Antibody Fv replacements against a DUF503 protein

The binder covers a group of β-strands, their neighbouring loops and part of a helix on a DUF503 domain-containing protein from Armatimonadota. The target sequence may represent one domain of that protein. Every structure and binding outcome here is computed, and none is measured.

Target: MLIGALTVSYRLEGVETLKAKRQVVRGLLDSARNKFRIAAAEVEDLNLIGNVTLGFAAVSNDRRHLASLLQHLKEHLDSRMSYRITELREEVFEV

Starting Fv: VH: EVQLVESGGGLVQPGGSLRLSCAASGFSITTAAQVWVRQAPGKGLEWVAFITPVSGTTYYADTMKGRFTISRDNSKNTLYLQMNSLRAEDTAVYYCTRLTYTPYSEGVWGQGTLVTVSS VL: DIQMTQSPSSLSASVGDRVTITCSASSSIYDVYWYQQKPGKSPKPWIYRTNILQSGVPSRFSGSGSGTDFTLTISSLQPEDFATYYCQHDYGGKLTFGQGTKVEIK

Co-folded model of the target and the binder:
Amino acid sequence: MLIGALTVSYRLEGVETLKAKRQVVRGLLDSARNKFRIAAAEVEDLNLIGNVTLGFAAVSNDRRHLASLLQHLKEHLDSRMSYRITELREEVFEV
Amino acid sequence: EVQLVESGGGLVQPGGSLRLSCAASGFSITTAAQVWVRQAPGKGLEWVAFITPVSGTTYYADTMKGRFTISRDNSKNTLYLQMNSLRAEDTAVYYCTRLTYTPYSEGVWGQGTLVTVSS
Amino acid sequence: DIQMTQSPSSLSASVGDRVTITCSASSSIYDVYWYQQKPGKSPKPWIYRTNILQSGVPSRFSGSGSGTDFTLTISSLQPEDFATYYCQHDYGGKLTFGQGTKVEIK
């Protein structure tokens, strides 16, 4: 069984409160969950307004399928100018 | 080990062109934003250009006025800076860097490559 | 269009002194990043997100600030701290550096 993990970090713009940030985060997580069969959460930077770090996990028995899913997920997450991806970490491992 | 190595600097006449390369090793250039920063002799750091990891969206300092183009070749894990219409004030050491804003990845700067624009 | 102004431009201090470098933004910003550069060398990341030291940075360094005013402090200056320090901010993919503060040891 293969597990694909992706961590994505963003810089946000025009967000002035943690409440407003949490609404942005909810939107990103819900959008990813709605499009992909994937586990998703905010995993770091929870108390920062201008920075967001999201974690994603998927399972598959096919390495090529998992790589394709993770690539499409990255492209989906990078669809907005006001939520700029600054860094990603990707890992695929067998369990 | 994570490493960035610039090349392609040299002496060029005003109005000329030069392409800088930055070869990355130990990480994929698609995993973090890649940046060119320059430093004129005896001066401070000045941002030149930025390319995003996934979409490859590019950003430029206003002072470059469309003369410079950042790009990358993912198959060669290499970042480029195409510089056209060079002027004396473009004389600087040019650094490529991986700027990270998180504790997960080490920020890395190359050693720099000198560009001299002179008659 | 955010301008970052560092103060002082240069300073000279004795080993053991407390040194404070300031970075002022032209409008309110989320955070700043600090870099150390020694003569003839590339800049090194030093402090990220205003107040978090990079791995290997001595605990005599600290960062603080919010809004428009940010500081880097060296609690007890050492000979190896001779360098130029730059603050930096990123907004909308536009990176802005302060002009630098050169720290010299007497």

Numbering is sequential along each chain. Binder residues are marked VH or VL, and unmarked residues belong to the target. Each mutant is built on, and compared with, the baseline, the best design so far.

1. VH T31R/V54Y/T102K with VL Y30Q. In the baseline, VH T31 and T102 hydrogen-bond to L88 and E87 respectively, VH V54 rests against K74, D78 and L88, and VL Y30 meets V15, I49 and G50. Predicted affinity decreases. VH K102 trades E87 for salt bridges to E44 and D45, VH Y54 reaches Q71, and VL Q30 shifts to R11 and L12. Charge repulsion between VH R31 and R89, and a lost backbone bond from VH A33 to T86, may outweigh these gains.

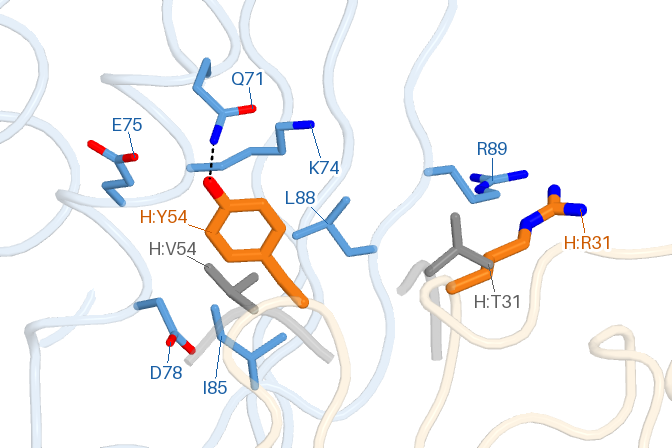
VH V54Y and T31R near K74, D78, L88 and R89, with old side chains gray, new ones orange and target residues blue. Here and below, any dashes link polar atoms that lie close in one sampled model; the text goes by what most predictions agree on, which may be fewer bonds.

2. VH F50L/T52D/Y104I with VL Y91I. VH F50 and T52 lie against R84, VH Y104 touches E44 and R89, and VL Y91 touches E13. The mutant is predicted to bind much more weakly. No reliable pose emerges, so the cost of removing the aromatic rings cannot be traced.

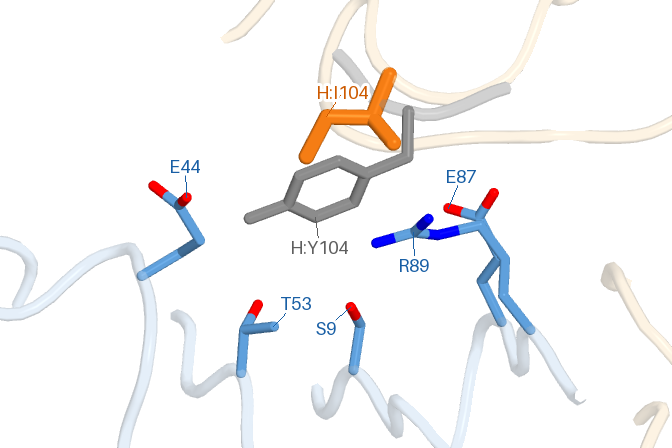
VH Y104I laid onto the baseline pose, near E44, E87 and R89.

3. VH A33D. The alanine holds T86 through a backbone-to-backbone hydrogen bond. The modelled interaction gets stronger, and this becomes the baseline. The aspartate keeps that bond, packs against T86 and forms a salt bridge with R84. Adding a complementary charge at an existing anchor probably explains the gain, despite some lost packing in CDR-H2.

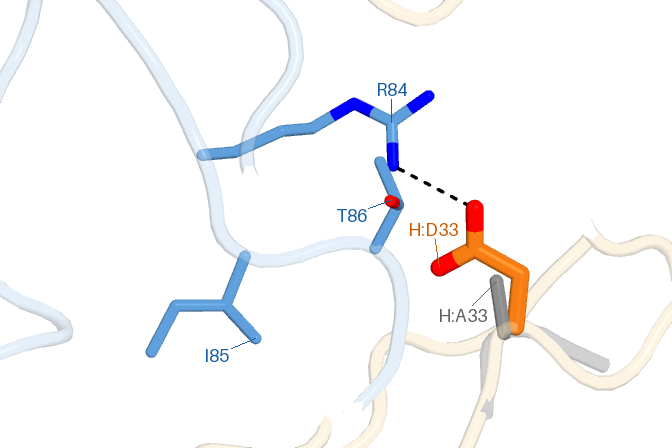
VH A33D beside R84, I85 and T86.

4. VH Y59A/Y101H/S105L with VL D90E. VH Y59 grazes R84, VH Y101 contacts R11, T86 and E87, VH S105 hydrogen-bonds to E87, and VL D90 engages R11 and R84. This set is predicted to diminish binding. VH H101 keeps the tyrosine's partners, VH A59 loses contact, and VL E90 adds a salt bridge to R11. A looser hold on E87 may be responsible, since VH L105 cannot make the serine's bond and VH T100 loses its packing there.

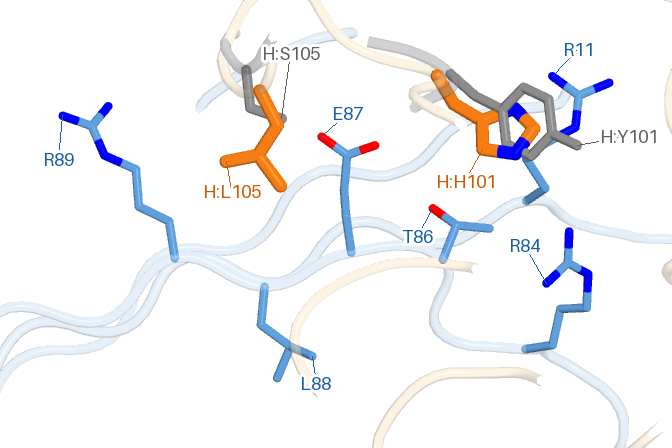
VH Y101H and S105L near R11, T86 and E87.

5. VH V54R/T100H with VL Y30M/R49H. VH V54 sits on the helix at K74, E75 and D78, VH T100 touches E87, VL Y30 bonds to the V15 backbone, and VL R49 pairs with D45. Predicted affinity decreases sharply. VH R54 gains a salt bridge to D78 but approaches the positive K74. The other replacements give up the E87, V15 and D45 contacts just named, so the damage may be shared.

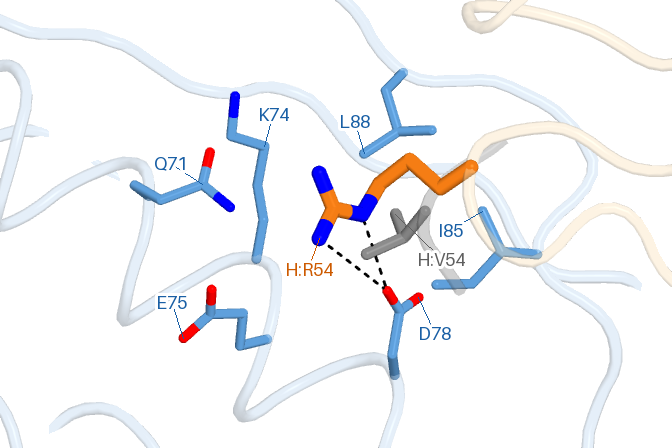
VH V54R near K74, E75, D78 and L88.

6. VL Y30R/Q54E/D90N. VL Y30 contacts V15, I49 and G50, VL Q54 has no stable partner, and VL D90 bonds to R11 through its backbone and forms a salt bridge with R84. The mutant is predicted to bind more tightly, and all three replacements carry forward. VL R30 hydrogen-bonds to the backbone of both L12 and V15, VL N90 loses the salt bridge, and VL E54 stays clear of the target. Arginine suits a loop with exposed carbonyls, though its contribution is not isolated.

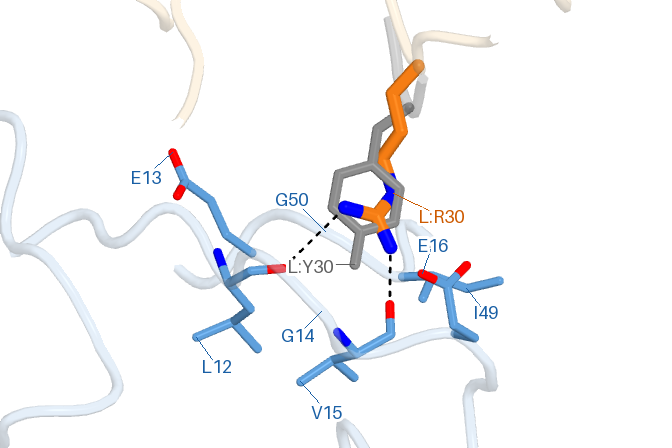
VL Y30R beside L12, V15, I49 and G50.

7. VH F50P/Y101H/S105I with VL R30K. The outgoing VH residues touch R84, R11, T86 and E87, while VL R30 holds the L12 and V15 backbone. The modelled interaction gets far weaker. With no dependable pose, a strand distorted by proline is only one possible cause.

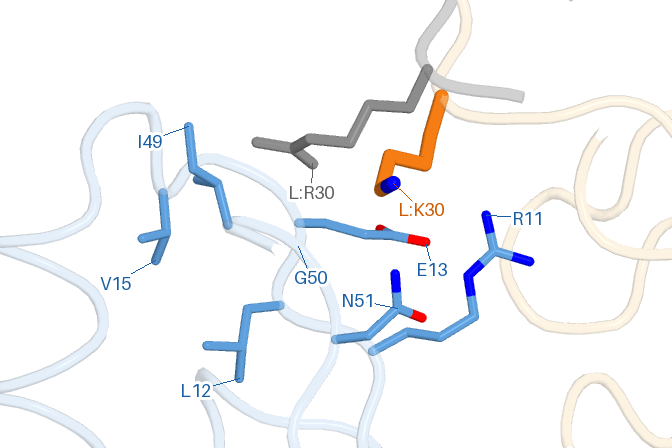
VL R30K superimposed on the baseline pose, near L12, V15 and G50.

8. VH Q34M/F50Q with VL I52N/N90E. VH F50 packs against R84 and VL N90 bonds to R11, while the other two lack lasting target contacts. Predicted affinity increases, making this the baseline. VL E90 forms salt bridges with both R11 and R84, VH Q50 only brushes R84, and VH M34 and VL N52 remain out of contact. The glutamate's reach plausibly helps despite nearby E13, but it also appears in the weaker mutant 4 and is never tested alone.

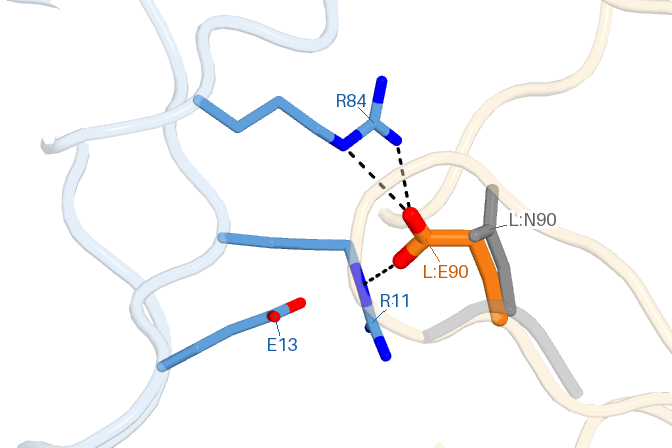
VL N90E among R11, E13 and R84.

9. VH V54T/Y101P/S105L with VL G92S. VH V54 contacts the helix and L88, VH Y101 covers R11 and T86, VH S105 bonds to E87, and the VL G92 backbone bonds to E13. Much weaker binding is predicted. The complex has no credible pose; introducing proline and removing glycine could both reshape the loops.

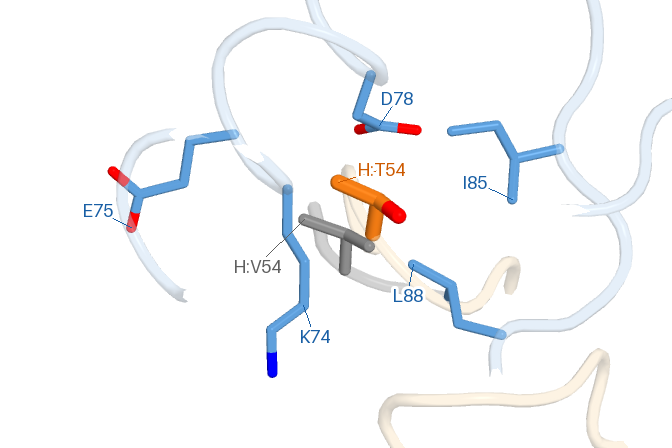
VH V54T placed on the baseline pose, near K74, E75, D78 and L88.

10. VH T52M/Y101W/Y104R/S105E. VH T52 skims R84, VH Y101 lies on R11 and T86, VH Y104 contacts E44, D45 and T53, and VH S105 bonds to E87. The combination is predicted to diminish binding greatly. The pose is too uncertain to give contacts, though a glutamate facing E87 would be expected to repel it.

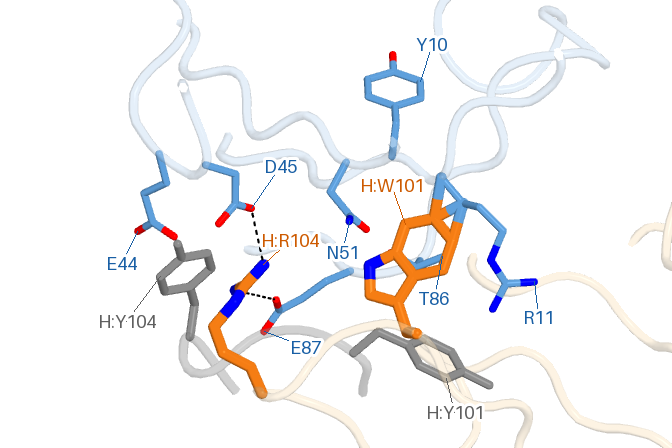
VH Y101W and Y104R near R11, E44, D45 and T86.

11. VL R49V. The arginine forms a salt bridge with D45 and lies along L48 and N51. The modelled interaction gets weaker. Valine retains only L48, and VH Y104 also leaves D45, turning to S9 and R89. The site appears to favor a long, positive side chain that reaches the acid.

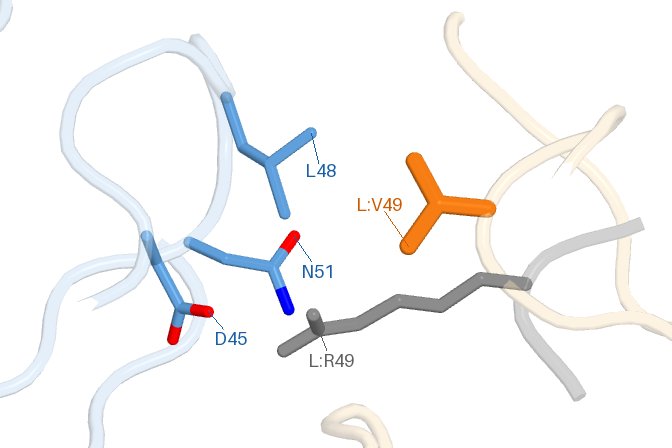
VL R49V beside D45, L48 and N51.

12. VH T102D. The threonine packs against E87 and hydrogen-bonds to it. Predicted affinity decreases steeply. The aspartate bonds to S9 instead and places its negative charge near E87, while VH V54 loses K74 and E75. Exchanging a hydrogen-bond donor for a repelling group probably unsettles the wider interface.

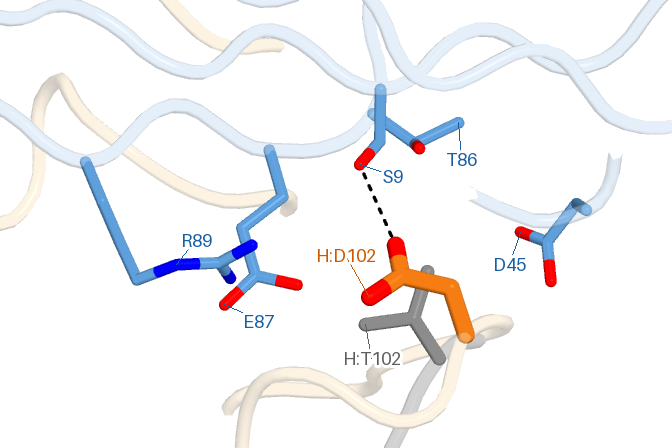
VH T102D near S9, D45 and E87.

13. VH Q50W/P53Y/Y101W with VL R49Q. VH Q50 lightly contacts R84, VH P53 fits against I85, T86 and L88, VH Y101 meets R11 and T86, and VL R49 pairs with D45. This mutant is predicted to bind far more weakly. Crowding by the larger rings is conceivable, but no trustworthy pose is available to show it.

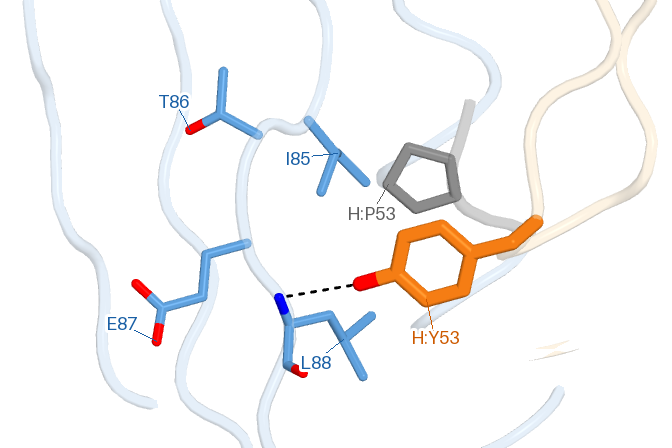
VH P53Y near I85, T86 and L88.

14. VH S55Y/T102H with VL H89Y/Y91N. VH S55 and T102 hydrogen-bond to D78 and E87 respectively, VL H89 grazes R11, and VL Y91 rests on E13. The modelled interaction gets much weaker. VH Y55 bonds to the E75 backbone instead, and VH H102 moves to D45, which VH Y104 releases. VL Y89 and N91 make only glancing contacts. The new bonds seem poor substitutes for those of the small hydroxyl residues.

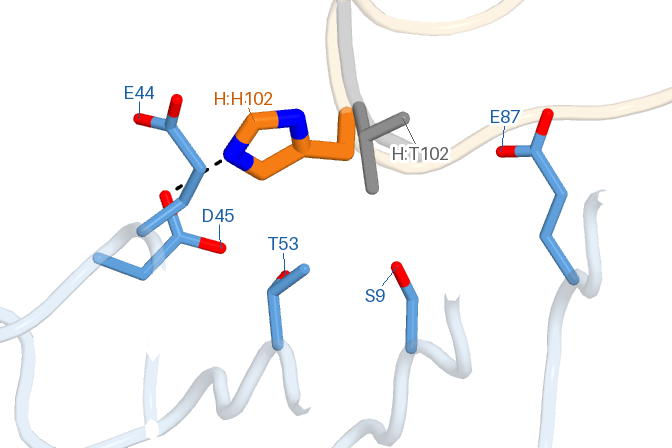
VH T102H near E44, D45 and E87.

15. VH P53A. The proline ring nestles against I85, T86 and L88. A large decrease in affinity is predicted. Alanine loses L88, VH V54 slips off K74 and E75, and VH S55 loses its side-chain bond to D78. The ring likely both fills a nonpolar patch and holds CDR-H2 against the helix.

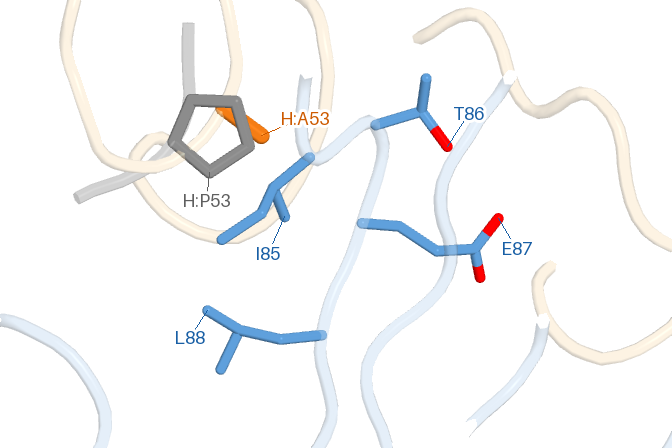
VH P53A beside I85, T86 and L88.

16. VH T30N/T102K with VL R30I/D31L. VH T30 just reaches L88, VH T102 bonds to E87, VL R30 bonds to the V15 backbone, and VL D31 pairs with R11. These replacements are predicted to diminish binding severely. No convincing pose remains to explain this, although neither new VL side chain can make its predecessor's polar contact.

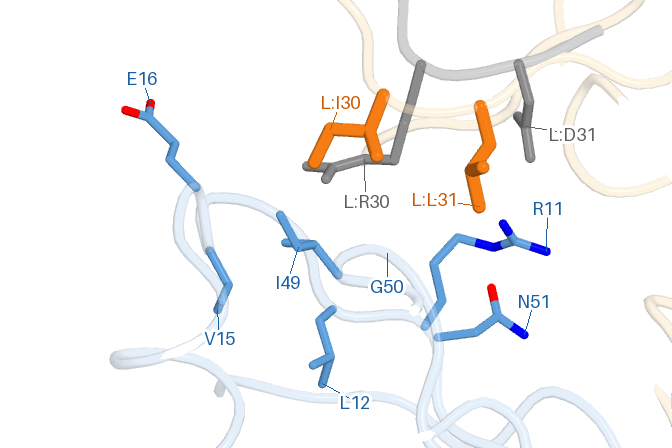
VL R30I and D31L near R11, V15 and G50.

The best design is mutant 8, carrying VH A33D/Q34M/F50Q and VL Y30R/I52N/Q54E/D90E relative to the start. It is predicted to bind far more tightly than the starting Fv, and its interface is modelled with confidence.

Final Fv: VH: EVQLVESGGGLVQPGGSLRLSCAASGFSITTADMVWVRQAPGKGLEWVAQITPVSGTTYYADTMKGRFTISRDNSKNTLYLQMNSLRAEDTAVYYCTRLTYTPYSEGVWGQGTLVTVSS VL: DIQMTQSPSSLSASVGDRVTITCSASSSIRDVYWYQQKPGKSPKPWIYRTNNLESGVPSRFSGSGSGTDFTLTISSLQPEDFATYYCQHEYGGKLTFGQGTKVEIK

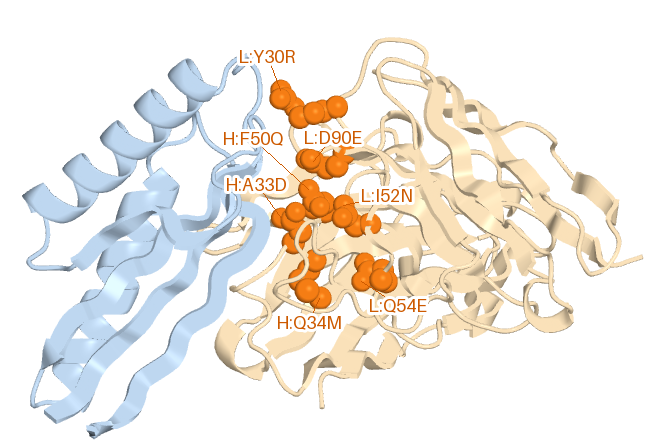
The final complex, with the target pale blue, the binder pale orange and side chains that differ from the start as orange spheres.

The predictions favor acidic side chains facing R11 and R84, at VH 33, VL 31 and VL 90, and arginine at VL 49 facing D45. They favor keeping the backbone bonds from VH 31 and 33 to L88 and T86, proline at VH 53 against I85 and L88, and small hydroxyl residues at VH 55, 102 and 105 for D78 and E87. Single replacements support VH D33, P53 and T102 and VL R49 most directly. Valine at VH 54, tyrosines at VH 101 and 104, and arginine at VL 30 also carry the interface, but are varied only in combination.

The predictions argue against a negative charge beside E87, trimming VH P53 or VL R49, and, less certainly, positive charges beside K74 or R89. New salt bridges do not reliably raise predicted affinity when established hydrogen bonds are lost along with them.